Target, the putative bacterial septation protein SpoVG: MEVTEVKVFPVQEDRLKAYVTITFDHCFVVRDLKVISGNNGLFVAMPSKKRKDGTYRDMAHPLNNETRQMIESKVLEEYQKEIQKKL

Starting antibody Fv: VH: EVQLVQSGAEVKKPGSSVKVSCKASGGTFKFFGVSWVRQAPGQGLEWMGAILPIFGTANYAQKFQGRVTITADESTSTAYMELSSLRSEDTAVYYCARGGYGGQGPTYWGQGTLVTVSS VL: NFMLTQPHSVSESPGKTVTISCTRSSGNIGDNNVQWYQQRPGSAPTTVIYENSKRPSGVPDRFSGSIDSSSNSASLTISGLKTEDEADYYCQSFDSSTKSRIFGGGTKLTVL

The two are predicted to dock like this:
Amino acid sequence: MEVTEVKVFPVQEDRLKAYVTITFDHCFVVRDLKVISGNNGLFVAMPSKKRKDGTYRDMAHPLNNETRQMIESKVLEEYQKEIQKKL
Amino acid sequence: EVQLVQSGAEVKKPGSSVKVSCKASGGTFKFFGVSWVRQAPGQGLEWMGAILPIFGTANYAQKFQGRVTITADESTSTAYMELSSLRSEDTAVYYCARGGYGGQGPTYWGQGTLVTVSS
Amino acid sequence: NFMLTQPHSVSESPGKTVTISCTRSSGNIGDNNVQWYQQRPGSAPTTVIYENSKRPSGVPDRFSGSIDSSSNSASLTISGLKTEDEADYYCQSFDSSTKSRIFGGGTKLTVL
């Protein structure tokens, strides 16, 4: 399973840096991933829904660290490319 | 794998400045925060500040505000810490440390750089 | 900034279990993740626990971390102590209000 497209939509906020859509194997799309500027650098949050108790539950997420790191790496690389277009 | 290699030991006089480098290899540099942490002889770890290289934005511990400057060069994957107006109590080993994927705190540490401040 | 307080030293025999405490002075221990670092004499620190209880690759499962809201503290527990575990141990957390990393004072573990 490979990420075949990453679309990045930057925003002008302090911690939230972008919304992201990814496509797997040219045939499956996941929307509403986010690039977050966290305490230890940038990371990618999975799409989630706010529950009635105020906590969040991921609607889609990787099942292992290797997949999570692969997705995060591809998203962050594309994020940088997108913000560099404005330079 | 990811390695952080720091510049060599330095001997400095009071009132001068020192600039320590931290070069990352084996991975992408710019997305992860790089912290600088020092340790005086026989003492504990003390956080000095950090930078997020992709934005060039740095935060400093209040104790060092005005004396420390932390920068990064994305093209060489190198972070720098410059400490000015050196005093004998600034004698310490200076470490860089880098975060990881998923917003993880530091999982990679440099080997340390001894800075000795003496008259 | 809040403070993180650790005992200055702890000791225990090989094969036994030791727990090192890390108490937060103000605010809640659960507000930010706690890391634990091991530092052997003459060496750079290494991470043994991140995100309160997770181990980096290569760290034995006899190292475990936890937090306790009632005592406002974090704990590093090392079971099956080995002589190579003799080191200084530091807890660390993040103060969101100042965007600062806060280290505990460190604990010297002696394995007798």

The site on SpoVG joined a helical face, running from Gln69 to Ile83, to a loop formed by Asn39, Asn40 and Gly41 and to nearby strand residues, including Lys17 and Leu42. Residues are numbered sequentially along each chain, and those of the antibody are marked VH or VL. All structures and changes in binding described here were predicted by computation, and none was measured.

In the starting model, VH Phe31, Ile54 and Phe55 gathered around target Leu42 and the adjoining helix, while VH Tyr101 rested further along that helix. VH Thr28, Lys30, Glu74 and Gly102 hydrogen-bonded to its polar side chains. The target loop was held by VH Gly33 and Gly103 and by VL Phe94 and Arg101. Each variant was made from, and compared with, the best design so far, called the template.

The first variant, VH p.Gly33Thr in CDR-H1, left predicted binding essentially unchanged. Threonine kept the glycine's main-chain hydrogen bond with target Asn40, packed against that residue and added a hydrogen bond to the backbone of target Gly41. Elsewhere, VH Tyr101 lost its packing against target Ser73, which may have offset the new contacts. The mutation was not kept.

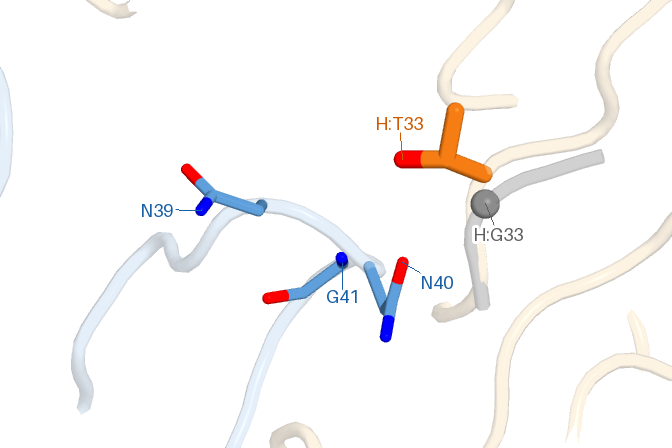
VH p.Gly33Thr beside target Asn39, Asn40 and Gly41, with the old residue in gray, the new side chain in orange and the target residues in blue. Only one of the repeated predictions is pictured each time, with dashes for its possible hydrogen bonds; the text follows the consensus of the predictions, so the two can differ.

VH p.Leu52Arg, in CDR-H2, caused a large predicted loss. The leucine had only grazed target Ser37, Gly41 and Leu42, yet with arginine the antibody could not be placed reliably on the target. A position with little direct contact can still have little room, and a long, charged side chain probably fitted poorly beside the hydrophobic target Leu42.

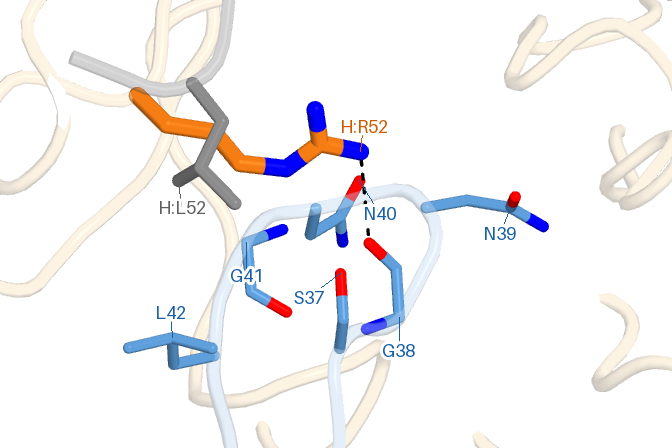
VH p.Leu52Arg with the target segment from Ser37 to Leu42.

Combining VH p.Phe55Asn in CDR-H2 with VL p.Phe94Tyr in CDR-L3 gave a large predicted loss. VH Phe55 had packed against target Lys17, Leu42 and Tyr79, and VL Phe94 against target Asn39. The variant yielded no dependable binding geometry. A small, polar asparagine would be a poor substitute for a ring on that largely nonpolar patch, but its effect could not be separated from that of the added tyrosine hydroxyl.

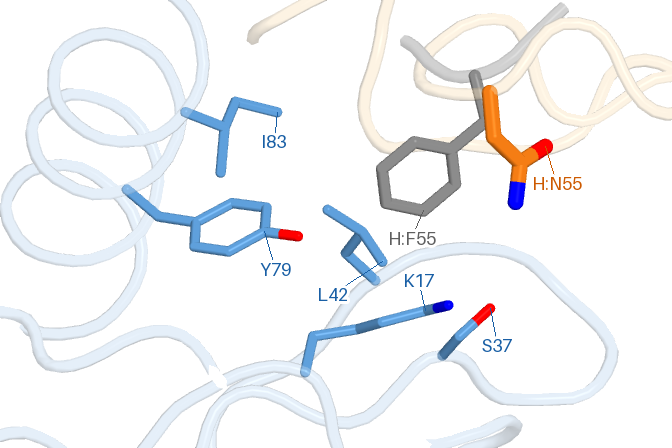
VH p.Phe55Asn, laid onto the template's pose, near target Lys17, Leu42 and Tyr79.

With VH p.Pro53Thr in CDR-H2, predicted binding stayed about level. Neither proline nor threonine made a lasting contact with the target. Proline restricts the backbone, so the result suggested that this loop did not depend strongly on that restraint. The starting design remained the template.

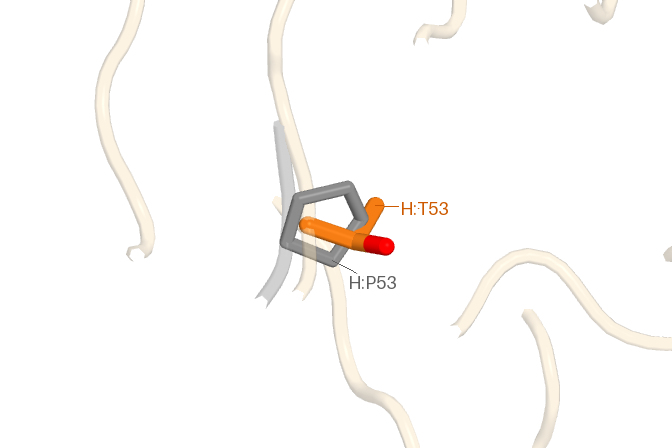
VH p.Pro53Thr, with no target residue near enough to be drawn.

The next variant paired VH p.Phe32Gln in CDR-H1 with VH p.Ile54Met in CDR-H2 and showed a large predicted loss. VH Phe32 had made only glancing contact with target Asn40 and Gly41, whereas VH Ile54 had nestled among target Leu42, Tyr79, Gln80 and Ile83. The new complex was too uncertain to interpret. Flexible methionine may have filled that space less well than branched isoleucine, or removing the aromatic ring may have unsettled CDR-H1.

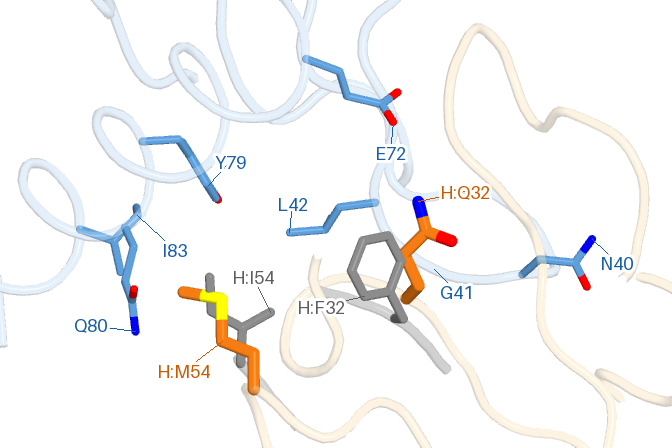
VH p.Ile54Met and p.Phe32Gln, with target residues including Asn40, Gly41, Leu42, Tyr79, Gln80 and Ile83.

VH p.Thr28Arg in CDR-H1 and VH p.Gln104Thr in CDR-H3 together produced a large predicted loss. In the template, VH Thr28 hydrogen-bonded to target Glu77 and VH Gln104 lightly brushed target Asn40. An arginine near a glutamate might have formed a salt bridge, but no reliable arrangement of the complex emerged. Complementary charge was evidently not enough in this pairing, although either mutation could have been responsible.

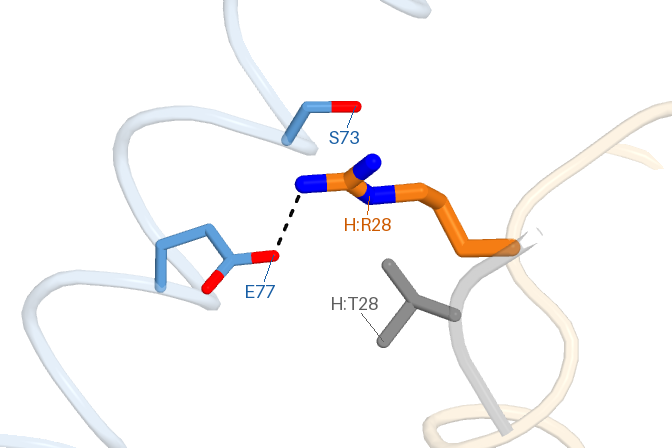
VH p.Thr28Arg beside target Ser73 and Glu77.

VL p.Phe94His, in CDR-L3, brought a predicted gain. Phenylalanine had simply packed against target Asn39; histidine preserved the packing and added a hydrogen bond to the same residue. An imidazole ring is flat like a phenyl ring but carries nitrogens that can donate or accept hydrogen bonds, which probably made it a better partner for the polar asparagine. This variant became the template.

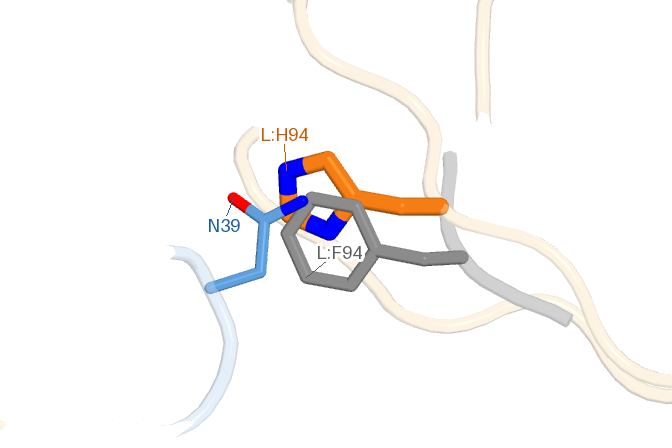
VL p.Phe94His beside target Asn39.

VH p.Gly33Thr was then tried on the new template and made no appreciable difference to predicted binding. As before, threonine retained the main-chain bond with target Asn40, packed against it and reached the backbone of target Gly41, while VH Tyr101 lost its contact with target Ser73. Extra contacts at the mutated position again failed to improve the whole, and the template kept its glycine.

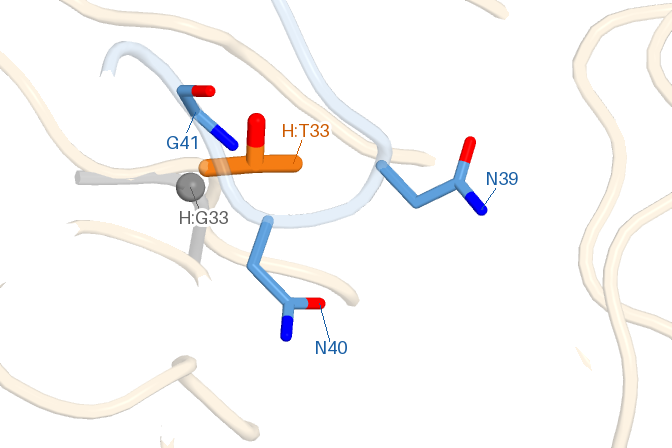
VH p.Gly33Thr with the target loop residues Asn39, Asn40 and Gly41.

For VH p.Phe31Tyr in CDR-H1 combined with VH p.Tyr101Gly in CDR-H3, the result was a large predicted loss. VH Phe31 had shared a main-chain hydrogen bond with target Leu42 and packed against target Leu42, Leu76, Glu77 and Gln80. VH Tyr101 had covered target Gln69, Glu72 and Ser73. The variant could not be positioned with confidence. Glycine removed one ring from the helix, and tyrosine may have forced a hydroxyl into the snug surroundings of the other, so either change was a plausible cause.

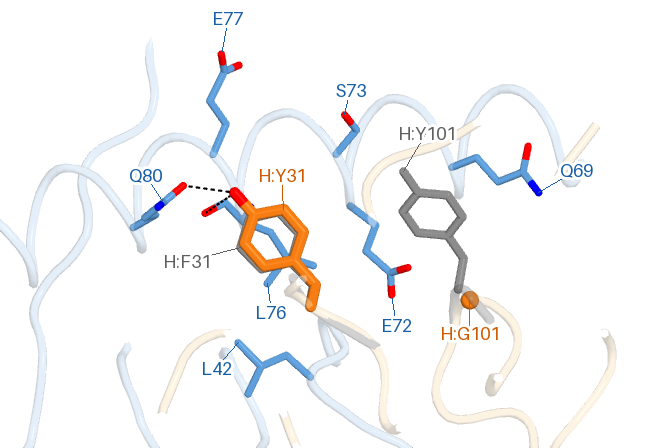
VH p.Phe31Tyr and p.Tyr101Gly, with target Leu42 and helix residues from Gln69 to Gln80.

A variant carrying VH p.Leu52Tyr and VH p.Tyr101Ser suffered a large predicted loss. In the current template VH Leu52 packed against target Leu42, and VH Tyr101 still lay across target Gln69, Glu72 and Ser73. No trustworthy model of the new contacts was obtained. Tyrosine may have been too bulky for the first position, and serine too small to cover the helix at the second.

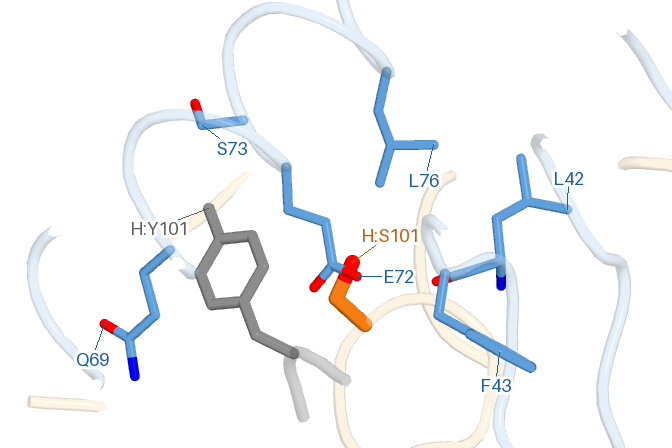
VH p.Tyr101Ser, superimposed on the template's pose, near target Gln69, Glu72, Ser73 and Leu76.

On its own, VH p.Phe32Leu led to a large predicted loss. The phenylalanine had merely skimmed target Asn40 and Gly41, so its contacts did not explain why the leucine variant lacked a well-defined binding mode. One possibility, also consistent with the earlier variant containing glutamine here, was that the ring supported the shape of CDR-H1, where both neighbouring residues bonded to the target backbone.

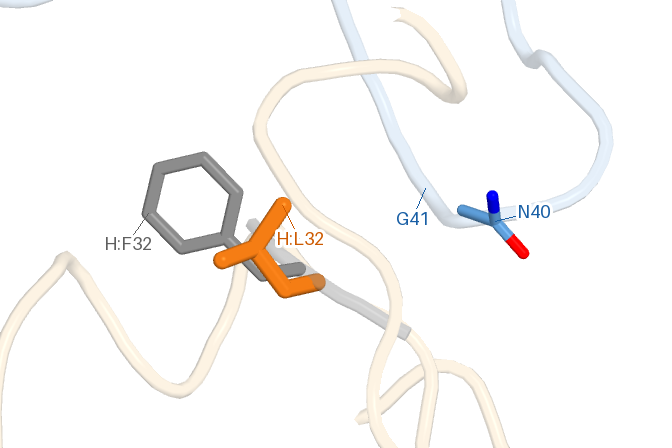
VH p.Phe32Leu near target Asn40 and Gly41.

VH p.Leu52Asp resulted in a large predicted loss. Leucine had provided nonpolar packing against target Leu42, and with aspartate the placement of the antibody became uncertain. Aspartate is close to leucine in shape, but its charge is costly to remove from water. Taken with the arginine variant and, less directly, the tyrosine variant, this suggested a preference for an uncharged, aliphatic side chain of moderate size.

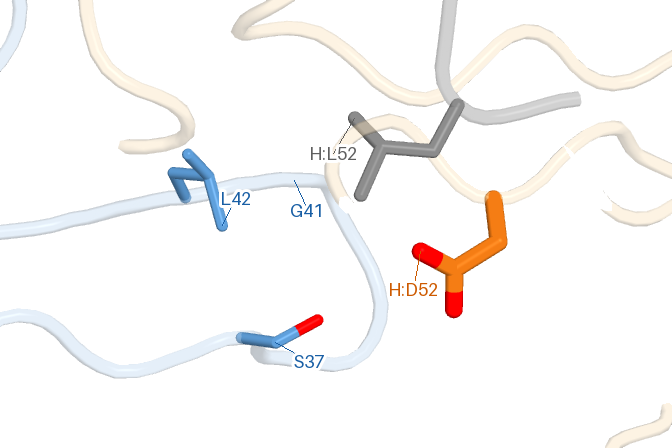
VH p.Leu52Asp, laid onto the template's pose, beside target Ser37, Gly41 and Leu42.

The mutation VH p.Phe29Leu, in CDR-H1, yielded a predicted gain. Neither residue was in steady contact with the target, so the interface contacts offered no explanation. This position commonly points into the antibody domain, and leucine may have adjusted how the loop sat. The mutation joined VL p.Phe94His in the template.

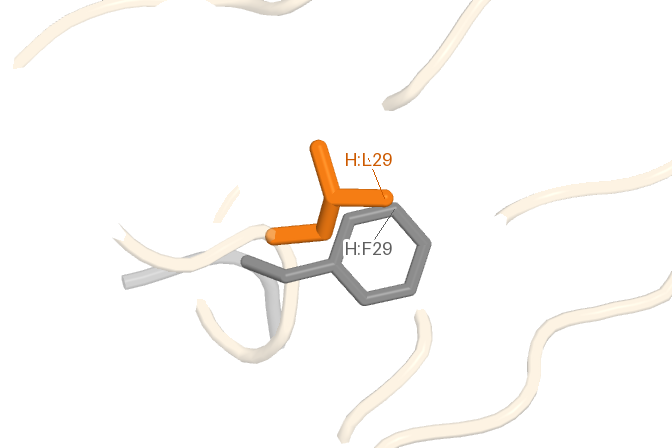
VH p.Phe29Leu, with no target residue within drawing distance.

When VH p.Gly33Thr was combined with VL p.Pro56Ala in CDR-L2, there was a predicted gain. Threonine preserved the glycine's main-chain bond with target Asn40, packed against that residue and now hydrogen-bonded to the backbone of target Asn39 as well as Gly41. This time VH Tyr101 stayed against target Ser73. VL position 56 had no steady target contact before or after.

A short side chain bearing a hydroxyl is well suited to the exposed backbone of a loop. However, threonine alone had been neutral on earlier templates, and its new fit might have depended on VH Leu29, on VL Ala56 or on both. Neither new mutation could be credited separately, and both were carried forward.

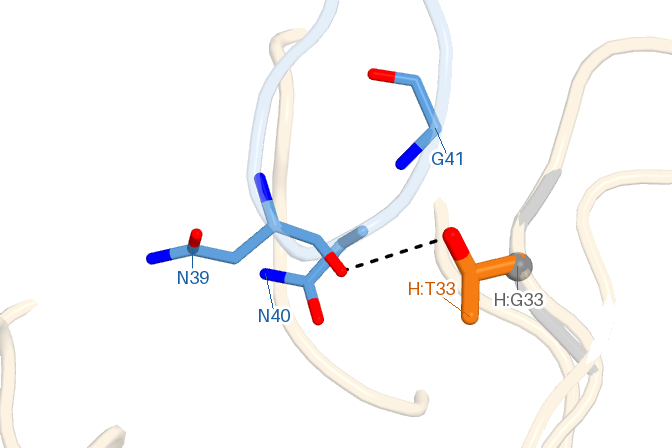
VH p.Gly33Thr next to target Asn39, Asn40 and Gly41.

VH p.Phe55Val in CDR-H2, together with VH p.Gly105Thr in CDR-H3, incurred a large predicted loss. Where phenylalanine had packed against target Lys17, Leu42 and Tyr79, the shorter valine made no persistent contact. VH position 105 only brushed target Asn40 with either residue. The lost ring was the likelier cause, suggesting that reach mattered here as well as hydrophobicity, although replacing a glycine could also have strained CDR-H3.

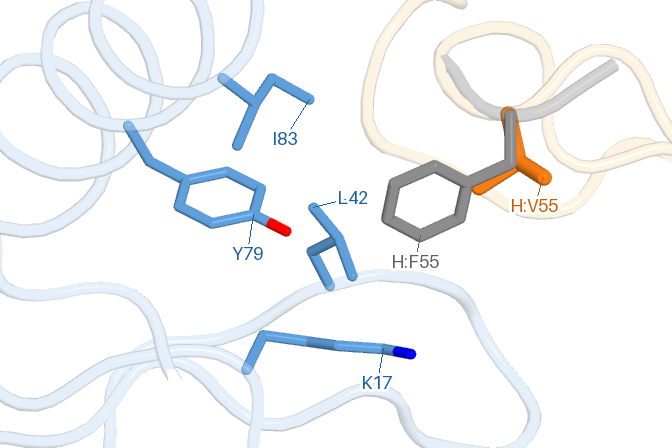
VH p.Phe55Val with target Lys17, Leu42, Tyr79 and Ile83.

VH p.Gly102Ser, in CDR-H3, was roughly neutral for predicted binding. Both residues hydrogen-bonded to target Glu72 through their backbone. Such a bond needs no particular side chain, which may explain why serine was tolerated without benefit. The template was retained.

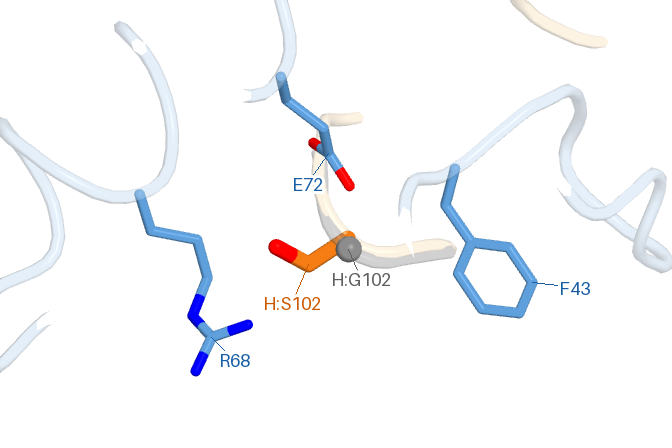
VH p.Gly102Ser near target Phe43, Arg68 and Glu72.

The best design overall carried VH p.Phe29Leu, VH p.Gly33Thr, VL p.Pro56Ala and VL p.Phe94His: VH: EVQLVQSGAEVKKPGSSVKVSCKASGGTLKFFTVSWVRQAPGQGLEWMGAILPIFGTANYAQKFQGRVTITADESTSTAYMELSSLRSEDTAVYYCARGGYGGQGPTYWGQGTLVTVSS VL: NFMLTQPHSVSESPGKTVTISCTRSSGNIGDNNVQWYQQRPGSAPTTVIYENSKRASGVPDRFSGSIDSSSNSASLTISGLKTEDEADYYCQSHDSSTKSRIFGGGTKLTVL

It showed a large predicted gain over the starting antibody, and its interface was modelled with confidence. Besides the contacts of VH Thr33 and VL His94, the model contained a backbone hydrogen bond from VH Gln104 to target Asn40 and a hydrogen bond from VL Arg101 to the backbone of target Asn39. Target Glu77, initially bonded to VH Thr28, now formed a salt bridge with VH Lys30.

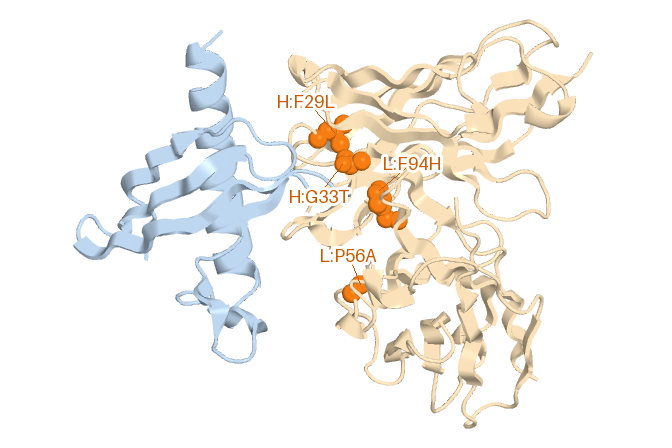
The whole final complex, with the target in pale blue, the antibody in pale orange and the side chains that differ from the start as orange spheres.

Against this target, the predictions favored large, mostly nonpolar side chains over Leu42 and the helix: aromatic rings at VH 31, 55 and 101, isoleucine at VH 54 and leucine at VH 52. Apart from VH 52, the evidence for these came from contacts and paired mutations. Around them, VH Lys30, VH Glu74 and the backbone of VH 102 supplied polar partners for target Glu77, Gln80 and Glu72. At the target loop from Asn39 to Gly41, the predictions favored hydrogen bonding combined with close packing. Histidine at VL 94 was the clearest case, alongside the retained VL Arg101 and CDR-H3 backbone, while threonine at VH 33 accompanied a gain only with VH Leu29 and VL Ala56 present.

The predictions disfavored a charge of either sign at VH 52, variants that shrank the rings at VH 55 or 101, and replacement of VH Phe32. Positions with little or no target contact also mattered, and the favored design had leucine at VH 29 and phenylalanine at VH 32 beside the CDR-H1 residues that met the target directly.